# Nanobody variants against an AraC-like DNA-binding protein

The target was an AraC-like DNA-binding protein from Pseudomonadota: MSERSLKRLMVQETGLSFGRWRRQLHLVIALRELASGATVQRVSSDLGYESATAFIVMFKKALGTTPARYFAS

The starting nanobody, numbered sequentially along its chain, was: EVQLVESGGGLVQPGGSLRLSCAASGNTFSLFLMSWVRQAPGKGLEWVATISRDGSSTDYVDSVKGRFTISRDNAKKSLYLQMNSLRAEDTAVYYCAAAVRLFDTGRLLYLYRGQGTLVTVSS

In silico complex, binder last:
Amino acid sequence: MSERSLKRLMVQETGLSFGRWRRQLHLVIALRELASGATVQRVSSDLGYESATAFIVMFKKALGTTPARYFAS
Amino acid sequence: EVQLVESGGGLVQPGGSLRLSCAASGNTFSLFLMSWVRQAPGKGLEWVATISRDGSSTDYVDSVKGRFTISRDNAKKSLYLQMNSLRAEDTAVYYCAAAVRLFDTGRLLYLYRGQGTLVTVSS
Repeated sequence: MSERSLKRLMVQETGLSFGRWRRQLHLVIALRELASGATVQRVSSDLGYESATAFIVMFKKALGTTPARYFAS
Repeated sequence: EVQLVESGGGLVQPGGSLRLSCAASGNTFSLFLMSWVRQAPGKGLEWVATISRDGSSTDYVDSVKGRFTISRDNAKKSLYLQMNSLRAEDTAVYYCAAAVRLFDTGRLLYLYRGQGTLVTVSS
């Protein structure tokens, strides 16, 4: 991947294009809320997941670890 | 909400040095990979360097390798860029940005960016 391609991707991935990046929007919201002390149960419910387990599966797939481990480090 | 504020920009002669700083608010600085990106006049954004959460891993665009050093101090919630042997083509507004790395794609997801600090390298 060229330097120009990396730069473009970086800008696009951090943009406020909410309609095109639903999972990434969920991750931004989740990361901010969990860092502020919200529970996994509350965040999963607020984002419309059917269960905390479904949210945790999505979070682990995206970040490689559970919300609890992520914030413990 | 995290805020990022850059400082340390200015006017410098070619071959000179500058040290940029980025101060973060809030208690989550250590959760993020941090990057410097820059935008030269009339150009798009260019990635410059990235540092891992604990500072143990760094990466640079080829044009700055050996001249720029990225570092961080998590206790001070601060990111730095030491710029040596500056060239006219380094003239740009420099931004710090905070990101997480997506495990499944390897891509960075940027959450926050500062307002930028101007670096002018002119003979």

Nothing was measured at the bench; all structures and effects on binding were computed predictions.

## Val100→Met

Compared with the starting design, the first template, Val100→Met in CDR3 was predicted to bind worse. Valine had rested against the target's helical residues Leu31 and Leu63, whereas the methionine candidate could not be placed reliably. The longer chain probably fitted this hydrophobic patch poorly, and valine stayed.

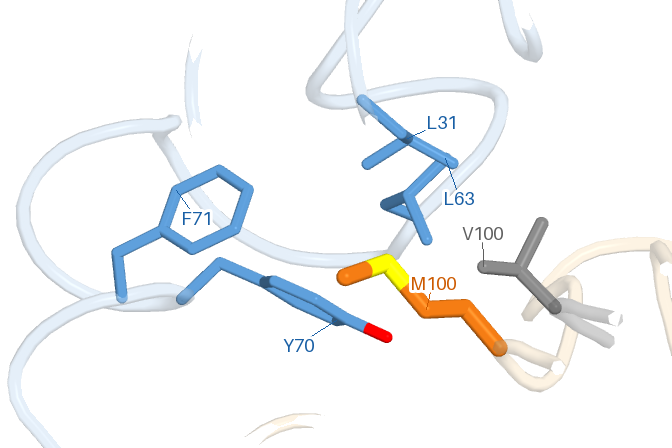
Val100→Met, with the old side chain in gray, the new one in orange, and target Leu31, Leu63, Tyr70 and Phe71 in blue. Throughout, dashed lines are the polar contacts of just the one model drawn; some don't hold up in repeat predictions, and the text doesn't count them.

## Leu111→Val

In the Leu111→Val variant, the predicted interaction with the target was strengthened. This CDR3 position kept its contact with target Leu31 and its backbone hydrogen bond to Arg32, while its packing moved from Val28 to Arg32. A short, branched side chain may have sat more comfortably against the helix. This candidate became the template.

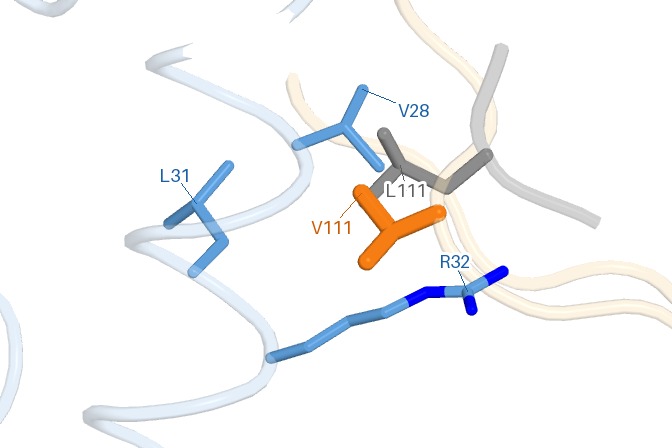
Leu111→Val beside target Val28, Leu31 and Arg32.

## Tyr110→Lys

When Tyr110→Lys was introduced into CDR3, the computed verdict for binding was severe impairment. Tyrosine had only grazed target Val28, yet the lysine candidate had no dependable binding geometry. So small a contact did not explain the loss; the ring may instead have supported the loop's shape.

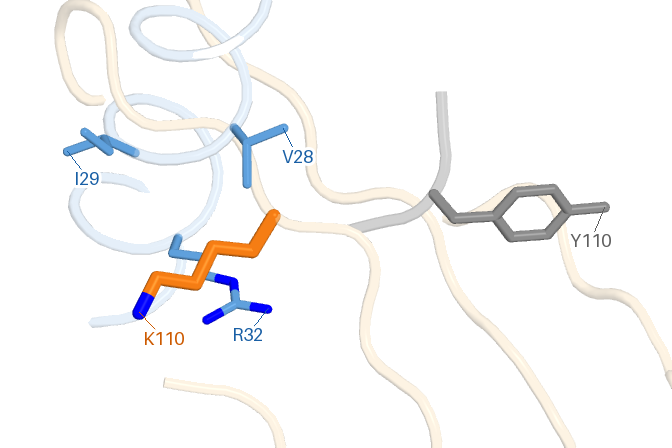
Tyr110→Lys laid onto the template's pose, with target Val28, Ile29 and Arg32.

## Leu109→Trp

Leu109→Trp in CDR3 was expected to weaken binding greatly. Leucine had lain against Leu27 and Val28 on a target helix, and with tryptophan no convincing complex emerged. The indole was probably too bulky for the space, however well its hydrophobic character matched.

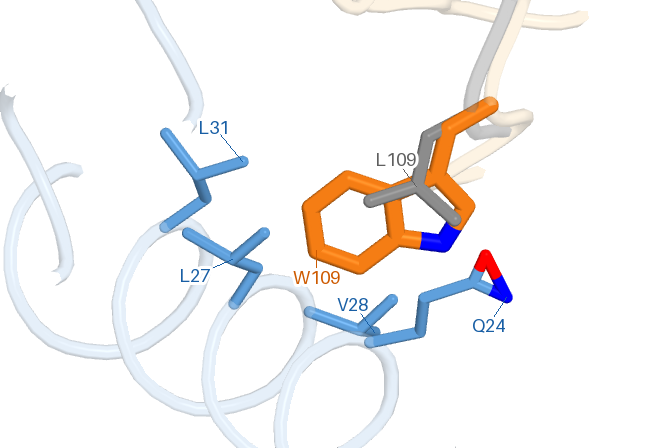
Leu109→Trp superimposed on the template's pose, with target Gln24, Leu27, Val28 and Leu31.

## Asn27→Phe

The takeaway for Asn27→Phe in CDR1 was that predicted binding deteriorated. Neither residue touched the target consistently. Elsewhere, however, binder Glu1 lost a backbone hydrogen bond to target Ser36, and binder Thr28 lost its packing against Ala35 and Phe71. The mutation seemed to act indirectly, perhaps by reshaping CDR1.

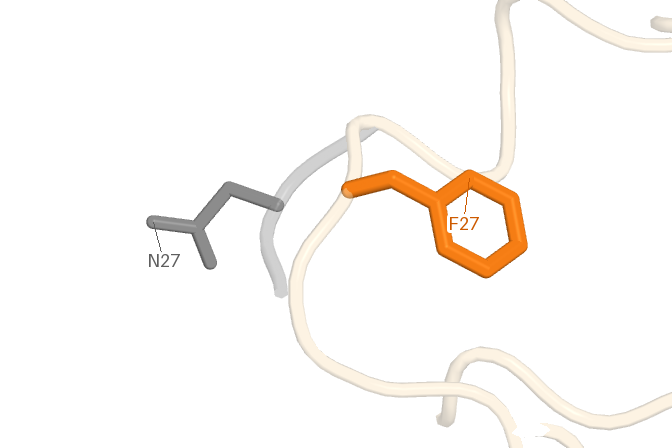
Asn27→Phe with the old binder laid onto the new pose and no target residue near enough to draw.

## Arg101→Trp

Against the template, Arg101→Trp in CDR3 was computed to be roughly equivalent. Arginine had brushed target Leu63, and tryptophan made similarly faint contact with Ala62 and Leu63. Binder Asp104 gained packing against target Lys61 without evident benefit. Position 101 appeared peripheral, and the mutation was not kept.

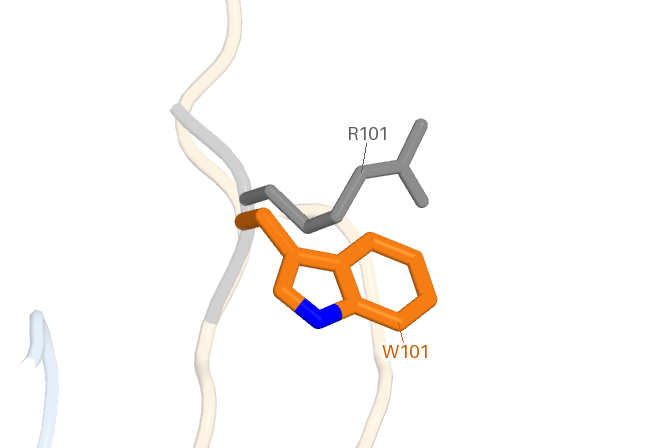
Arg101→Trp, with no target residue close enough to be shown.

## Asp104→Glu

In the Asp104→Glu variant, the modelled interaction was essentially preserved. The CDR3 aspartate had formed a salt bridge with target Arg23; glutamate, one methylene longer, gave this up and only skimmed Lys61. The bridge therefore seemed to contribute little, as is common for ion pairs exposed to water. The template was unchanged.

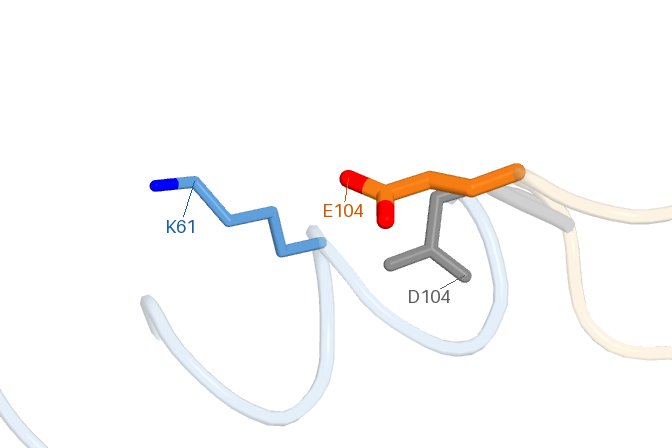
Asp104→Glu near target Lys61, with the old binder laid onto the new pose.

## Thr28→Asp

With Thr28→Asp in CDR1, the predicted verdict was impaired binding. Threonine had touched both Ala35 and Phe71 of the target. Aspartate retained only Phe71, and the binder shifted its position. A carboxylate is costly to strip of water, which may have made it a poor neighbor for these nonpolar residues.

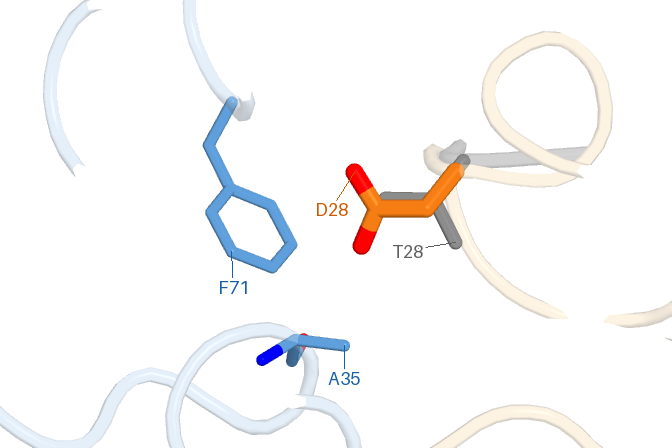
Thr28→Asp beside target Ala35 and Phe71, with the old binder overlaid on the new pose.

## Val100→Thr

Val100→Thr was expected to leave binding about unchanged. Threonine kept the contact with target Leu31, lost Leu63 and formed a hydrogen bond to Tyr70. Meanwhile, the binder's own Leu31 lost its backbone hydrogen bond to that tyrosine. Threonine closely resembles valine in outline, suggesting that shape mattered more here than strict hydrophobicity. Valine was retained.

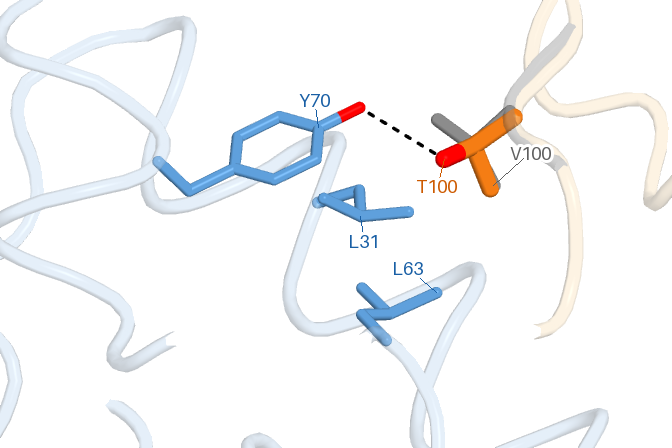
Val100→Thr among target Leu31, Leu63 and Tyr70.

## Val111→Met

For Val111→Met, the upshot was a steep fall in predicted binding. Valine had packed against target Leu31 and Arg32 while its backbone bonded to Arg32, but methionine left the complex without a trustworthy arrangement. A long side chain plausibly obstructed the close approach of loop and helix.

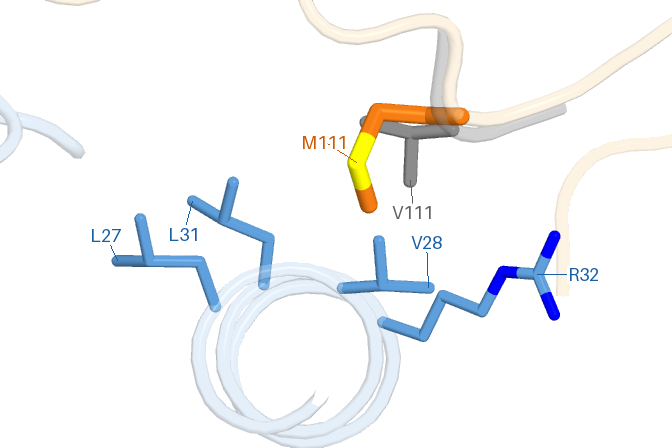
Val111→Met with target Leu27, Val28, Leu31 and Arg32.

## Leu109→Phe

Relative to the template, Leu109→Phe was predicted to bind far worse. Leucine's fit against target Leu27 and Val28 gave way to an uncertain placement of the binder. Together with the tryptophan result, this suggested that the site could not accommodate a rigid aromatic ring.

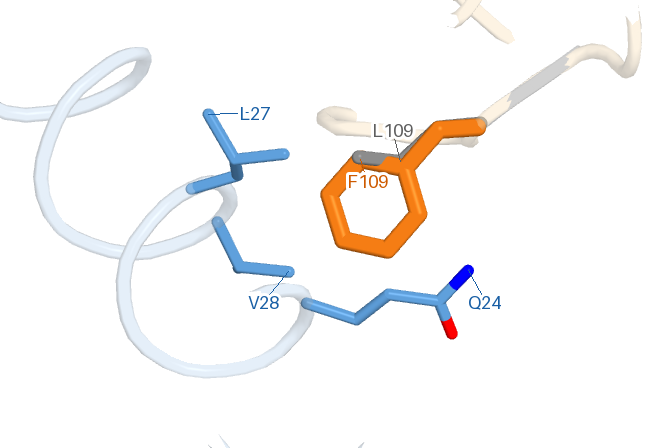
Leu109→Phe beside target Gln24, Leu27 and Val28.

## Val100→Phe

In the Val100→Phe variant, the computed interaction was greatly weakened. Valine had fitted against target Leu31 and Leu63, whereas phenylalanine yielded no credible binding mode. With threonine tolerated and both larger residues disfavored, a size limit was the simplest reading.

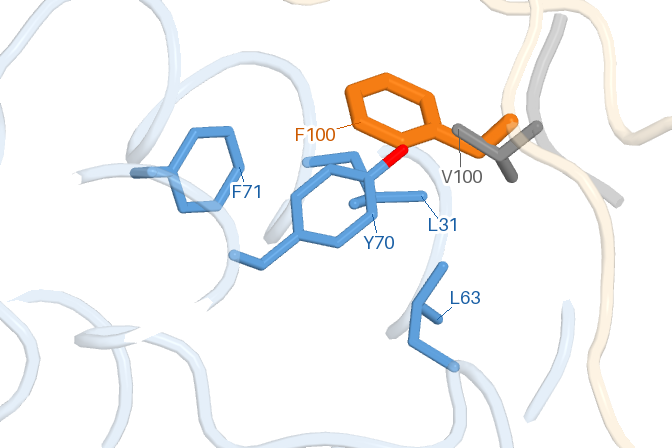
Val100→Phe among target Leu31, Leu63, Tyr70 and Phe71.

## Phe103→Trp

When Phe103→Trp was made in CDR3, the predicted verdict was little change in binding. Both rings lay against target Leu63 and Gly64, and both residues formed a hydrogen bond to Ala62, main chain to main chain. Binder Leu31 lost its packing against target Tyr70. The larger ring reached no new partner and was not adopted.

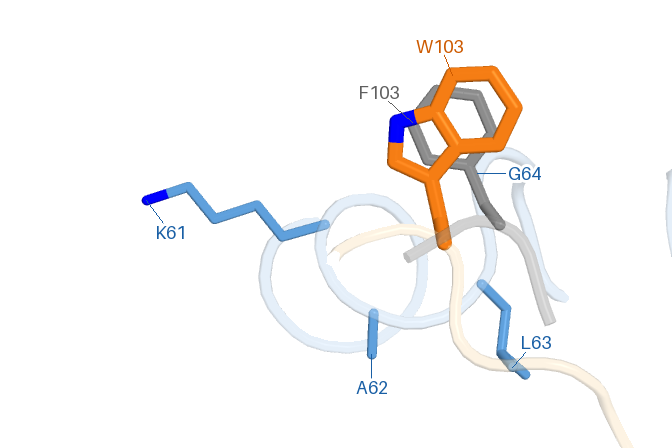
Phe103→Trp alongside target Lys61, Ala62, Leu63 and Gly64.

## Tyr112→Glu

Tyr112→Glu in CDR3 was expected to weaken binding sharply. Tyrosine's packing against target Arg32 was replaced by a salt bridge to the same residue, and binder Thr28 lost contact with target Phe71. Charge pairing apparently could not substitute for the broad aromatic surface, perhaps because glutamate also paid a desolvation penalty.

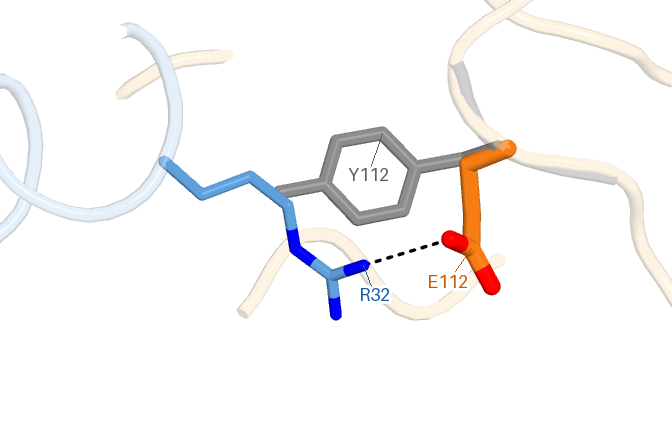
Tyr112→Glu beside target Arg32, with the old binder placed on the new pose.

## Leu109→Thr

The takeaway for Leu109→Thr was that predicted binding held about steady. Threonine gave up the packing against target Leu27 and Val28 but made a hydrogen bond to Gln24. The polar contact may have offset the lost hydrophobic one without crowding the helix. Leucine remained in the template.

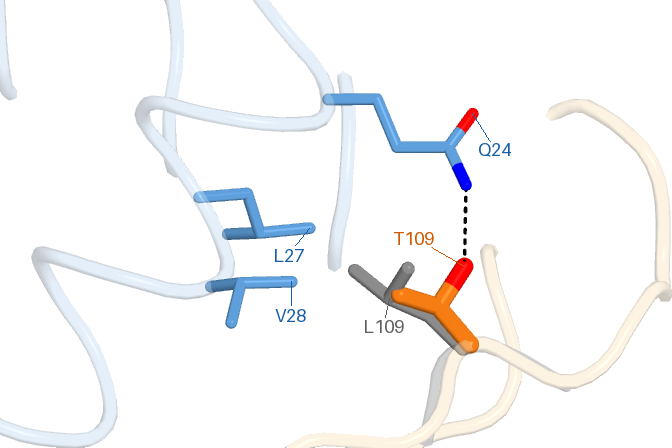
Leu109→Thr with target Gln24, Leu27 and Val28.

## Tyr112→Ala

Set against the template, Tyr112→Ala was computed to bind worse. Alanine lost the packing against target Arg32 and found no lasting partner, although binder Val111 gained contact with target Val28. The loss was milder than with glutamate, consistent with the ring being useful and a negative charge carrying an additional cost.

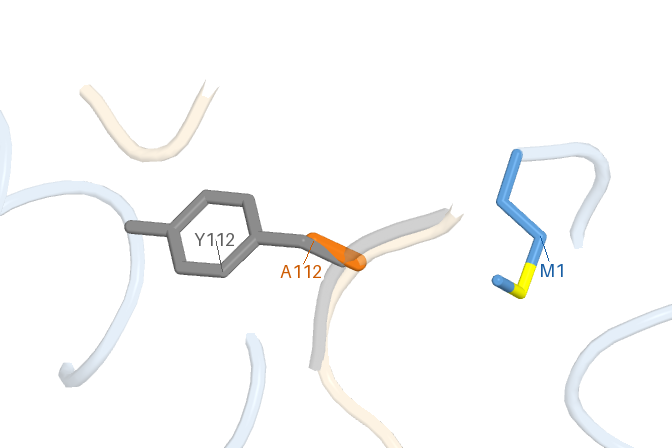
Tyr112→Ala with target Met1, the old binder laid onto the new pose.

## Phe103→Arg

In the Phe103→Arg variant, the modelled interaction was strengthened. Arginine kept the main-chain hydrogen bond with target Ala62 but lost the packing against Leu63 and Gly64, and binder Asp104 lost its salt bridge to target Arg23. These contacts did not explain the gain, though they implied that the ring was dispensable. This candidate, which also carried Val111, became the template.

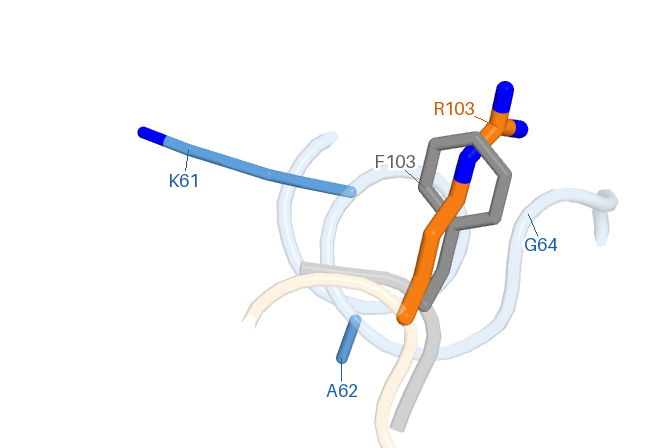
Phe103→Arg near target Lys61, Ala62 and Gly64, with the old binder overlaid on the new pose.

## Leu31→Trp

With Leu31→Trp in the binder's CDR1, the computed verdict for binding was improvement. Leucine had packed against target Tyr70 and Phe71; tryptophan spanned Leu34, Ala35 and Phe71 and kept the backbone hydrogen bond to Tyr70. The broad indole probably covered this nonpolar surface more fully.

Binder Arg53 also gained packing against target Tyr70 and a hydrogen bond to its backbone. Binder Arg103 reached target Gly64, while binder Thr28 lost target Phe71. The mutation was carried into the template.

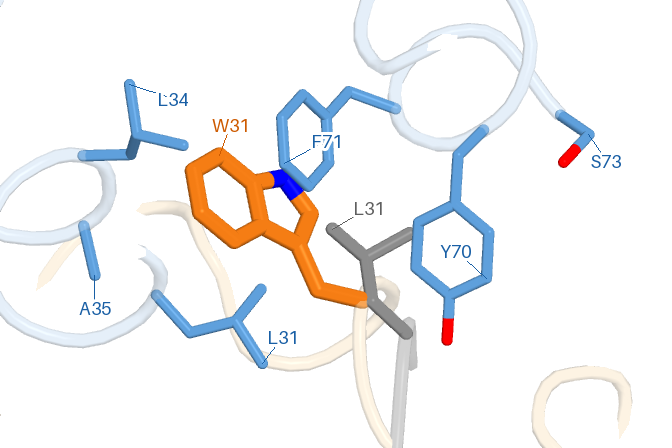
Binder Leu31→Trp among target Leu31, Leu34, Ala35, Tyr70, Phe71 and Ser73.

## Trp31→Gly

Trp31→Gly was expected to weaken binding severely. The backbone hydrogen bond to target Tyr70 survived, but this position's packing against Leu34, Ala35 and Phe71 vanished. New contacts from binder Thr28 and Phe32 to target Phe71, and from binder Val100 to Tyr70, did not compensate. The side chain appeared to supply much of the position's value, and glycine may also have loosened the loop. Tryptophan stayed.

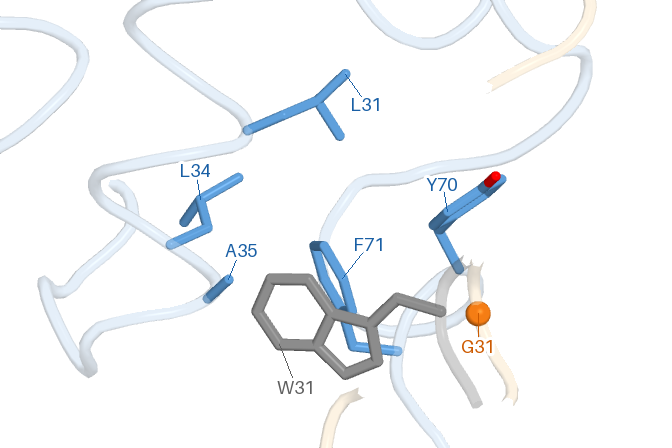
Trp31→Gly with target Leu31, Leu34, Ala35, Tyr70 and Phe71.

## The resulting design

The best candidate combined Leu111→Val, Phe103→Arg and Leu31→Trp. It was predicted to bind far better than the starting nanobody, and its interface was modelled with confidence.

Its sequence was: EVQLVESGGGLVQPGGSLRLSCAASGNTFSWFLMSWVRQAPGKGLEWVATISRDGSSTDYVDSVKGRFTISRDNAKKSLYLQMNSLRAEDTAVYYCAAAVRLRDTGRLLYVYRGQGTLVTVSS

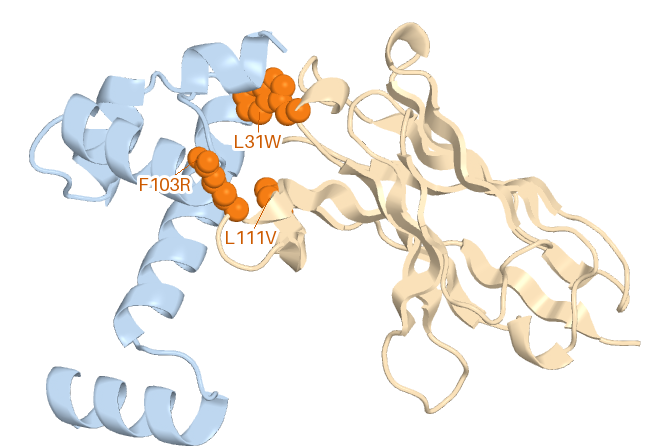
The final complex, with the target in pale blue, the binder in pale orange and the side chains that differ from the start as orange spheres.

## What this target wants from a binder

The predictions favored side chains matched in size to a largely helical, nonpolar surface. In CDR1, they favored a large aromatic at position 31, with tryptophan covering target Leu34, Ala35 and Phe71. In CDR3, they favored compact residues: valine or threonine at 100 against target Leu31, leucine or threonine at 109 along the Gln24 to Val28 stretch, and valine at 111 against Leu31 and Arg32.

Tyrosine was the preferred residue at binder position 112, resting on target Arg32. At 103, arginine outranked both aromatics, while all three kept the main-chain bond to target Ala62. The final model also paired framework Glu1 with target Arg32, CDR2 Arg53 with Tyr70 and Ser73, and CDR3 Leu102 with Gln24, though no mutation tested those binder positions.

The predictions disfavored methionine or phenylalanine at binder position 100, aromatics at 109, methionine at 111, acidic residues at 28 and 112, and removal of the ring at 31 or 112. They also favored keeping Asn27 and Tyr110, where the replacements tried were costly even though the original residues had little or no contact with the target.